# Tuning a minibinder against a DUF3224 protein

The target was a DUF3224 domain-containing protein from Actinomycetes, and the starting design was a minibinder of 84 residues. Every structure and binding outcome described here was predicted by computer, and none came from an assay.

Target sequence: MTDDAPFIAPFEIIGWEQSSYGDEGERSELARVTVTKVFTGDIEGESAAELLMASNPVGAGYVASELFTGVIGGRAGSLVIQHGGLAEGDDGHSFGSIVPGSGTGALAGARGEAIYANNEEGHTLTLTLRFVDEG

Starting design: DELLEIAVEVVIDFARFLFDDDAPVNVEIEADPERGTYRIRLEVDDDDGGDDNRRITVTIYSGDPRGPDLFLEFFRNIAFLLRR

The predicted pose of the binder on its target:
Amino acid sequence: MTDDAPFIAPFEIIGWEQSSYGDEGERSELARVTVTKVFTGDIEGESAAELLMASNPVGAGYVASELFTGVIGGRAGSLVIQHGGLAEGDDGHSFGSIVPGSGTGALAGARGEAIYANNEEGHTLTLTLRFVDEG
Amino acid sequence: DELLEIAVEVVIDFARFLFDDDAPVNVEIEADPERGTYRIRLEVDDDDGGDDNRRITVTIYSGDPRGPDLFLEFFRNIAFLLRR
Repeated sequence: MTDDAPFIAPFEIIGWEQSSYGDEGERSELARVTVTKVFTGDIEGESAAELLMASNPVGAGYVASELFTGVIGGRAGSLVIQHGGLAEGDDGHSFGSIVPGSGTGALAGARGEAIYANNEEGHTLTLTLRFVDEG
Repeated sequence: DELLEIAVEVVIDFARFLFDDDAPVNVEIEADPERGTYRIRLEVDDDDGGDDNRRITVTIYSGDPRGPDLFLEFFRNIAFLLRR
């Protein structure tokens, strides 16, 4: 497959540090979370993410900013992914993208979309990767 | 403390979700009366001697009048968001 095929890789969450930052009694519970992850496979390395989460009786959401360092498809470097999701009942959607210009090393010029999931196969990241000239 | 008992059980269940692992866990609880919080630390006692244990730390308000139901609902919602 060419550059059009996404990378799909498992990861493990190895750290989750959560604290509340909203006022007691507010309609939404607000949490700040630091997450650390280890990736194996075609995305191999580690990441640290900062999350802001909100939850209430109707729904929930989060945003995240995540620094990955390691190797993706044989390219060593780092990059930043910003992602999030929203849910109401059984409905939900998520989003994620590489922050333009964040790639370093062999990942310089990286662009693309990122989808984080947890399913029967465990936690996975699906990353669609392309490269541009950053002249 | 009914909130604390529920919170510990919920954090344990959440850890099993996050780590995809039923391994034994060590749980430590610290109260902070000045901040009005409990800190729940959970570490998975896992594997063949690796030093990188998986950890969860959750700090919650100890006196939230919405009580245990809000705490349970929060982690259900978070698990659903992460499942996607």

The binder's third strand lay along an edge of the target's sheet, where binder residues Arg55, Thr57 and Thr59 formed backbone hydrogen bonds with target Ile14, Trp16 and Gln18. The binder's first helix rested near target Ile13 and Trp16. Its second helix crossed the face of the sheet, reaching target Met53, Ala60, Tyr62 and their neighbors.

Each mutant was built from the working design, meaning the best design up to that point, and was compared with it. Changed residues always belong to the binder.

## The helices against the target's sheet

The first mutant changed Leu18 to Ser, and it was predicted to bind much worse. In the first helix, Leu18 had packed against target Ile13 and Trp16 while its backbone hydrogen-bonded to target His123. The mutant could not be placed on the target with confidence, so its contacts were unknown. A small, polar serine probably could not cover the nonpolar patch that leucine had occupied. The starting sequence remained the working design.

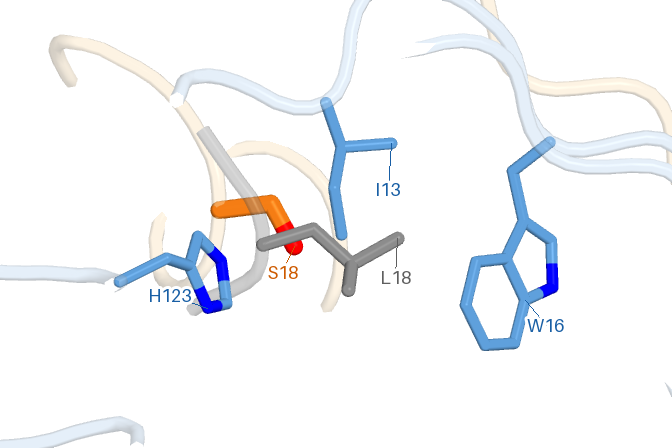
Leu18 to Ser beside target Ile13, Trp16 and His123, with the old side chain in gray, the new one in orange and the target's residues in blue. In every panel, a dashed line is a polar contact in that particular model; a bond that most other predictions lack is treated as absent in the text.

The next mutant combined Phe19 to Tyr, Asn77 to Pro and Phe80 to Leu. Computed binding fell steeply, and again no reliable pose emerged. Phe19 had touched target Ile13 and Ile14, and Phe80 had lain against target Ala87 and Asp90. Asn77 had hydrogen-bonded to target Ser55 and the backbone of Asn56, besides touching Ala60. Proline was a natural suspect, since it cannot make those bonds and tends to break a helix, but the changes were not tested separately. All were dropped.

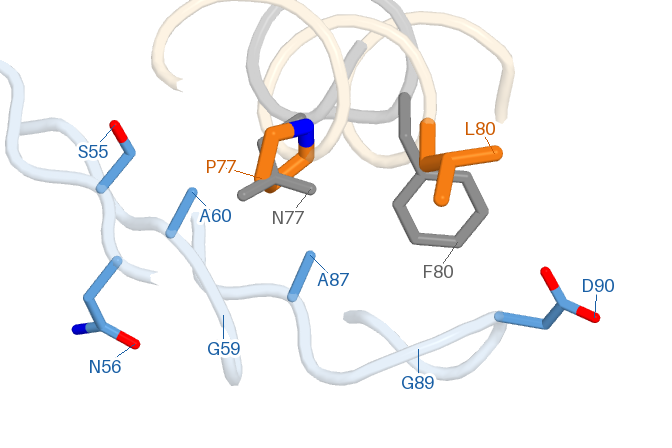
Asn77 to Pro and Phe80 to Leu, with target Ser55, Asn56, Ala60, Ala87 and Asp90 among the residues shown.

Gly50 to Arg, Ile78 to Thr and Arg84 to Gln came together, and the predicted effect was strongly positive. Position 50, in a loop, had no lasting contact with the target before or after. Thr78 touched target Trp16 and Met53, as isoleucine had. At the binder's tail, Arg84 had only grazed target Gly92, His93 and Tyr116, whereas Gln84 settled against Gly92.

Nearby, binder Glu73 gained contact with target Asn56, and binder Phe74 with target Met53. The smaller side chains at 78 and 84 may have let the second helix seat more closely, although no single change could be credited. This mutant became the working design, with all three changes carried forward.

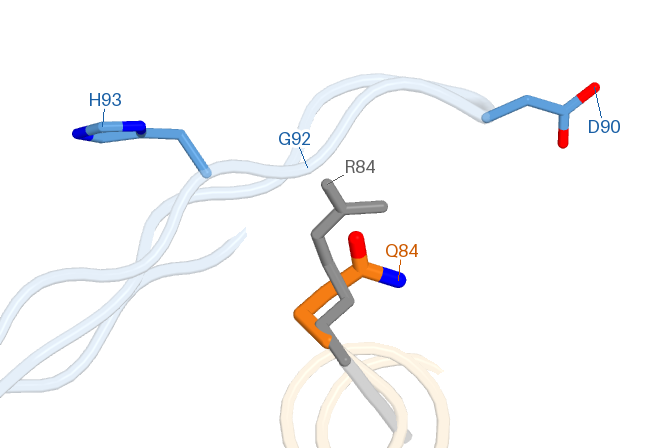
Arg84 to Gln near target Asp90, Gly92 and His93.

With Leu81 to Arg, the design was predicted to bind far worse. From the second helix, leucine had reached target Ala60, Gly61, Tyr62 and Leu86, while arginine kept only Tyr62. Elsewhere, binder Phe17, Leu18 and Phe75 lost their respective contacts with target Asn118, His123 and Gln18. A long, charged side chain was probably a poor fit for this largely nonpolar site and disturbed the seating of both helices. Leucine stayed.

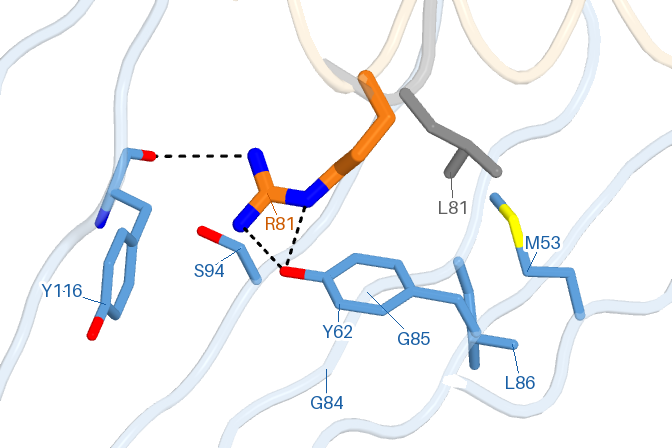
Leu81 to Arg among target residues including Met53, Tyr62, Leu86 and Tyr116.

## The paired strand and the first helix

Changing Val58 to His sent computed binding sharply down. Valine, in the paired strand, had packed against target Gln18. Histidine kept that contact and added a hydrogen bond to it, and the backbone of binder Gln84 gained a bond to target Ser94. However, binder Tyr61 lost its contacts with target Gly22 and Glu24, and binder Arg66 left target Gly25.

Valine is compact and favors strands, so the larger polar ring may have strained the pairing. The new hydrogen bonds did not guarantee a better design, and the change was discarded.

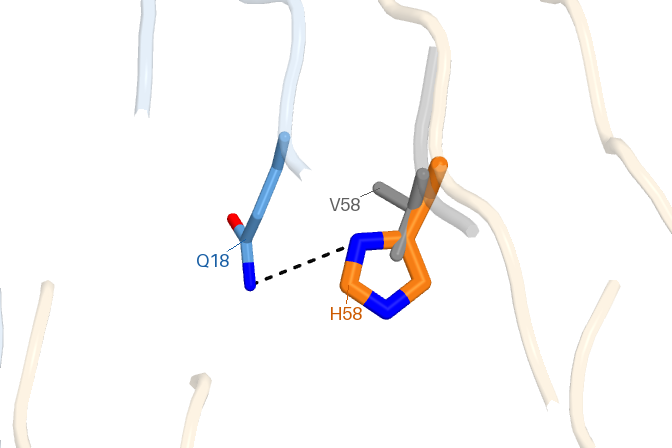
Val58 to His next to target Gln18.

For Leu18 to Phe, the predicted effect was negative. Phenylalanine still touched target Trp16, but the packing on Ile13 and the backbone bond to His123 were gone. Binder Phe14 also lost target Trp16, and binder Phe75 lost target Gln18. Together with the serine mutant, this suggested that the site needed a nonpolar side chain of a particular shape, which a rigid ring did not supply. Leu18 was retained.

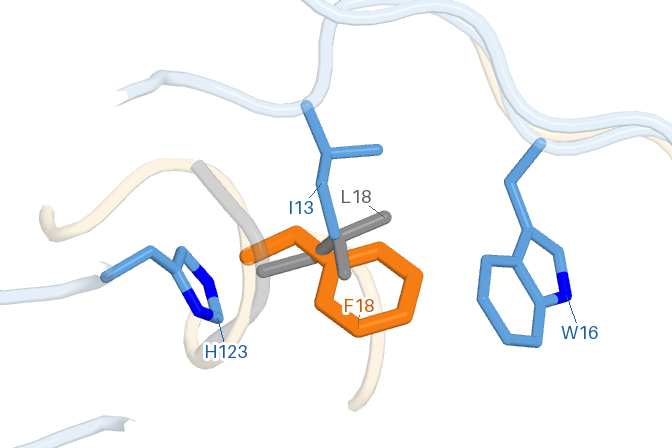
Leu18 to Phe with target Ile13, Trp16 and His123.

Tyr61 to Glu left computed binding about where it had been. Near the end of the paired strand, tyrosine had touched target Ser20 and Glu24 and hydrogen-bonded to the backbone of Gly22. Glutamate gave up these contacts and put a negative charge near Glu24, while binder Arg66 lost target Gly25. The contacts alone would have suggested a penalty, so this edge of the interface perhaps contributed little. The working design kept tyrosine.

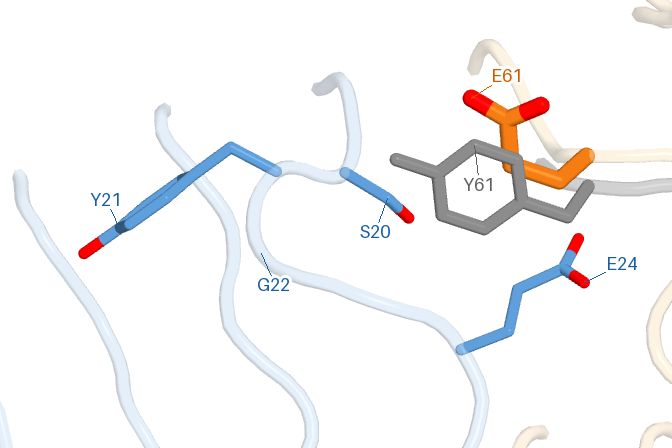
Tyr61 to Glu near target Ser20, Tyr21, Gly22 and Glu24.

A mutant carrying Arg54 to Val, Ile56 to Leu and Arg66 to Thr was predicted to bind much worse, and its position on the target was uncertain. Arg54 had rested on target Ile14, and Ile56 on target Trp16. Arg66 had touched target Gly25 and hydrogen-bonded to the backbone of Glu26. Leucine favors strands less than isoleucine does, and the shorter replacements for the arginines had less reach. Any of these differences could have mattered, and none of the changes was kept.

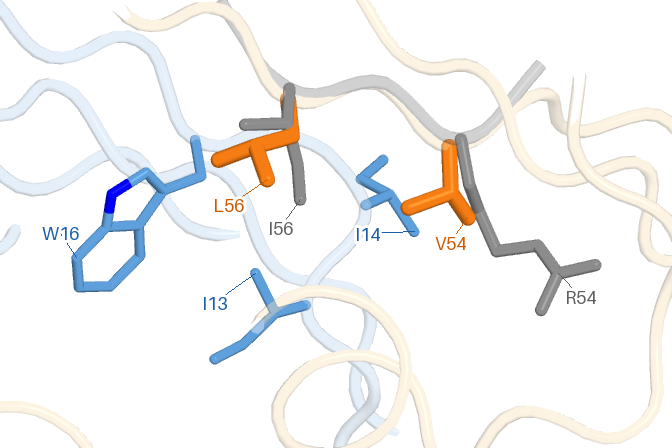
Arg54 to Val and Ile56 to Leu alongside target Ile13, Ile14 and Trp16.

When Phe17 to Thr, Phe19 to Tyr and Glu73 to Lys were combined, the predicted effect was strongly negative. Thr17 lacked the contact that phenylalanine had made with target Asn118. Tyr19 stayed on target Ile13 and bonded to its backbone, but exchanged Ile14 for Glu12. Lys73 kept target Pro57 and lost Asn56.

Binder Arg54 gained a salt bridge with target Glu12, yet binder Leu18 lost target Trp16 and His123, and binder Val58 lost target Gln18. The first helix had apparently shifted off its patch. Both mutants containing Tyr19 fared poorly, but each had other changes that could have been responsible. The working design stood.

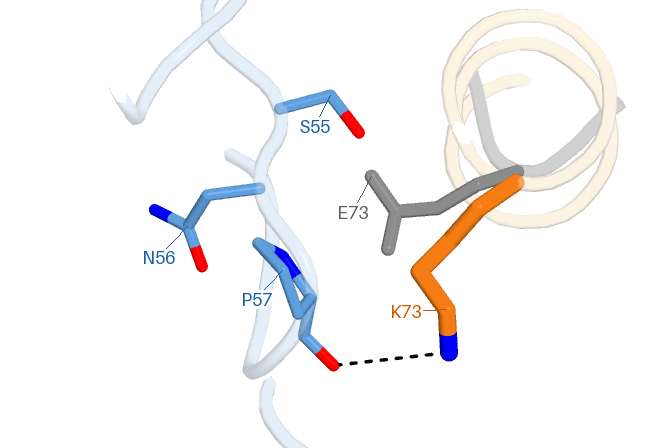
Glu73 to Lys beside target Ser55, Asn56 and Pro57.

The mutant with Leu18 to Met was predicted to bind worse. Methionine preserved the packing on target Ile13 and Trp16 and the backbone bond to His123, and the only loss was between binder Glu73 and target Asn56. The contacts therefore did not readily explain the result. Possibly the branched leucine filled the site more snugly than a flexible, unbranched chain could. Having outperformed serine, phenylalanine and methionine, it remained in place.

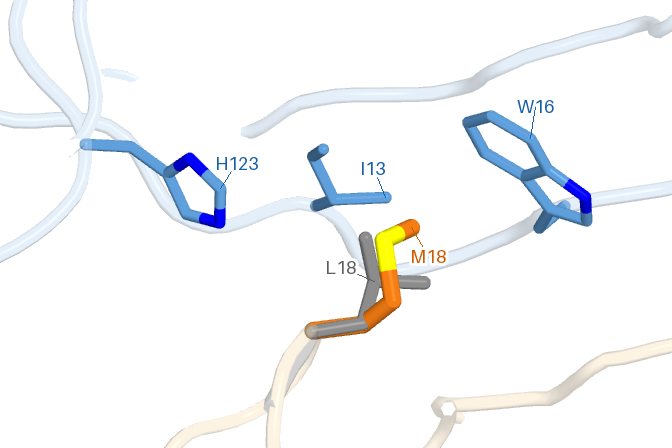
Leu18 to Met against target Ile13, Trp16 and His123.

## The ends of the strand and the second helix

Arg54 to Lys had essentially no predicted effect. Lysine touched target Ile14, as arginine had, and added a salt bridge with target Glu12. Both side chains are long and positively charged, which probably made them interchangeable here. A salt bridge in a loop may also add little if water competes for the charges. Arg54 was left as it was.

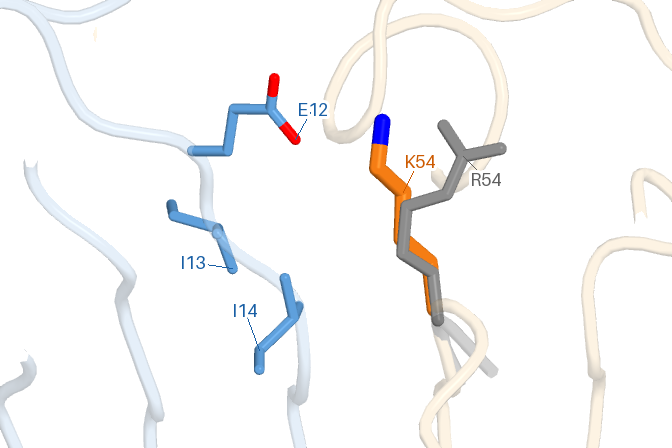
Arg54 to Lys near target Glu12, Ile13 and Ile14.

After Asp64 to Met, computed binding was roughly unchanged. Aspartate had sat close to the like charge of target Glu29, and methionine removed that pairing without finding a stable contact of its own. Binder Arg66 formed a salt bridge with Glu29, while binder Pro65 and Leu70 reached target Glu24 and Pro57, respectively. In exchange, binder Tyr61, Arg66 and Glu73 lost their packing on target Glu24, Gly25 and Asn56. Gains and losses may have cancelled, and the change was not adopted.

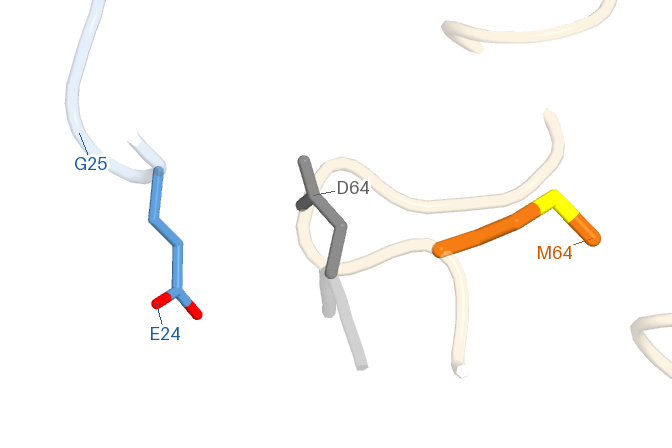
Asp64 to Met beside target Glu24 and Gly25.

With Tyr61 to Leu, the design was predicted to bind about as well as before. Leucine kept the contact with target Glu24 but lost Ser20 and the hydrogen bond to Gly22. Since glutamate had also been tolerated, neither the ring nor its hydroxyl seemed essential here. Tyr61 carried on in the working design.

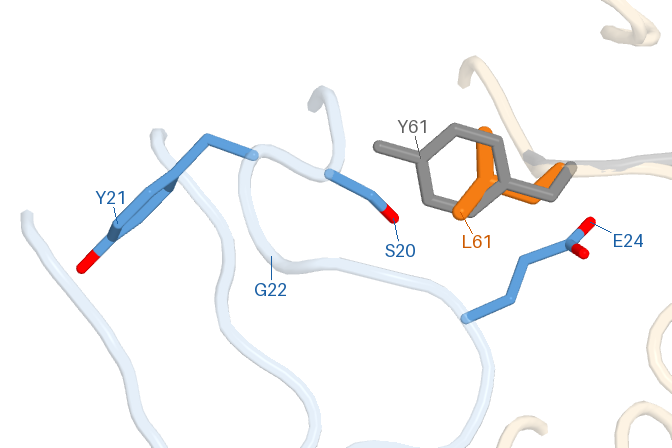
Tyr61 to Leu with target Ser20, Tyr21, Gly22 and Glu24.

Computed binding went down for Leu82 to Thr. The backbone hydrogen bond to target Asn118 survived, but threonine no longer packed against target Trp16, and binder Glu73 lost target Pro57. The shorter, more polar side chain probably left part of the tryptophan uncovered. Leu82 was kept.

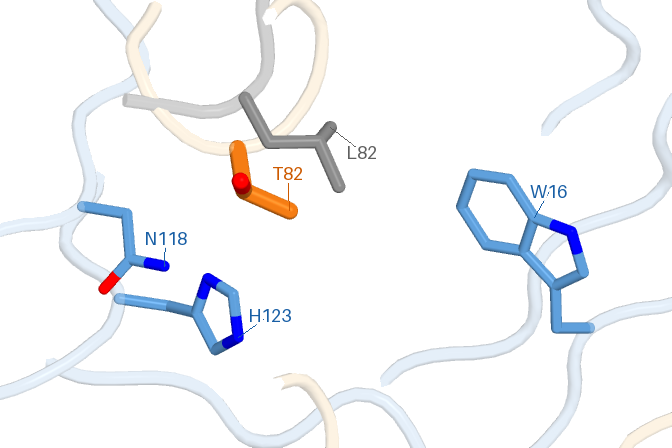
Leu82 to Thr near target Trp16, Asn118 and His123.

Another mutant joined Arg66 to Leu, Leu81 to Gly and Gln84 to Met, and it was predicted to bind worse. Leu66 lost arginine's contacts with target Gly25 and Glu26. Gly81, having no side chain, merely brushed target Leu86, Ala87 and Gly92. Met84 left Gly92 for target Trp16, Leu51 and Tyr62, with its backbone bonded to target Lys37.

Binder Asn77 gained a bond to the backbone of target Gly59, but binder Phe17, Glu73 and Phe80 lost target Asn118, Asn56 and Ala87, respectively. Methionine may have partly replaced the nonpolar packing of Leu81, although the individual effects could not be separated. These changes were set aside.

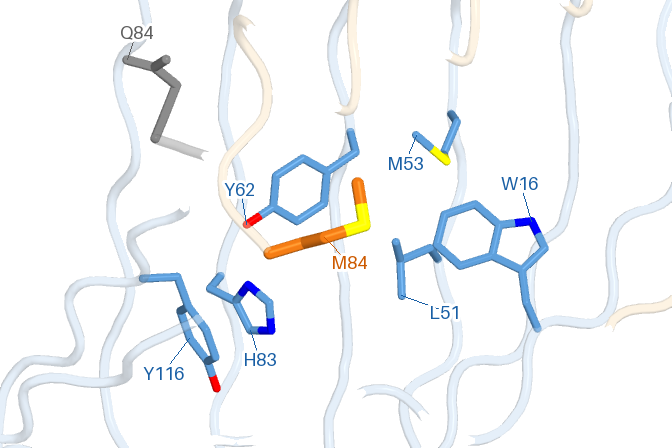
Gln84 to Met, with the old binder laid onto the new pose, among target residues including Trp16, Leu51, Met53 and Tyr62.

For Ile60 to Arg, computed binding went up. Isoleucine had made no persistent contact with the target, whereas arginine reached from the paired strand to form a salt bridge with target Glu29. Binder Thr59 gained a backbone bond with target Ser20, extending the strand pairing. The backbone of binder Gly63 bonded to target Glu24, and binder Asp64 bonded to the backbone of target Gly25. Asp64 also no longer sat close to Glu29, though binder Glu73 lost target Asn56.

Because the Met64 mutant had removed the same repulsion and gained its own bridge to Glu29 without benefit, the improvement here probably depended on where the charge sat and on the added backbone bonds. This mutant became the working design.

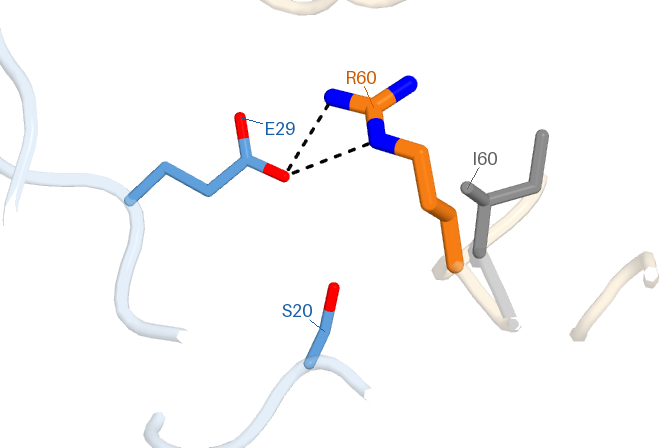
Ile60 to Arg with target Ser20 and Glu29.

## The whole interface

The best design overall carried Gly50 to Arg, Ile60 to Arg, Ile78 to Thr and Arg84 to Gln. It was predicted to bind far better than the starting design, and its interface was modelled with confidence. In this complex, binder Arg50 also formed a salt bridge with target Glu12, which had been absent when that change first appeared.

Final design: DELLEIAVEVVIDFARFLFDDDAPVNVEIEADPERGTYRIRLEVDDDDGRDDNRRITVTRYSGDPRGPDLFLEFFRNTAFLLRQ

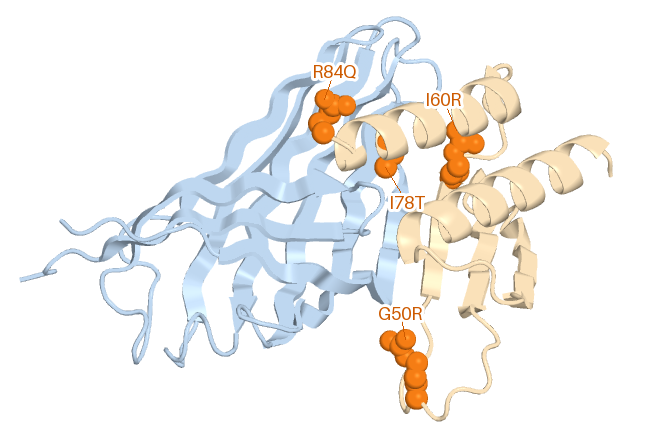
The whole final complex, with the target in pale blue, the binder in pale orange and the side chains that differ from the start as orange spheres.

## What this target wants from a binder

The predictions favored a binder strand paired with the target's edge from Ile14 to Ser20, with compact valine preferred over histidine at binder position 58. Around target Trp16 they favored well-fitted nonpolar side chains, particularly binder Leu18 and Leu82, and they favored Leu81 for the site at target Ala60, Tyr62 and Leu86. Binder Phe14, Phe17, Phe19, Ile56, Phe74, Asn77 and Phe80 also lined the interface, but none was tested alone.

Toward the acidic rim, the predictions favored arginine at binder position 60, facing target Glu29. Arg50, Thr78 and Gln84 were favored as a group. Positions 61 and 64 tolerated the replacements tried, and position 54 accepted either arginine or lysine.

The changes to avoid, by these predictions, were reshaping Leu18, putting a long charged side chain at 81, shortening Leu82 to a polar residue and crowding the strand at 58. A new hydrogen bond or salt bridge was most promising when the nonpolar core and the strand pairing stayed intact.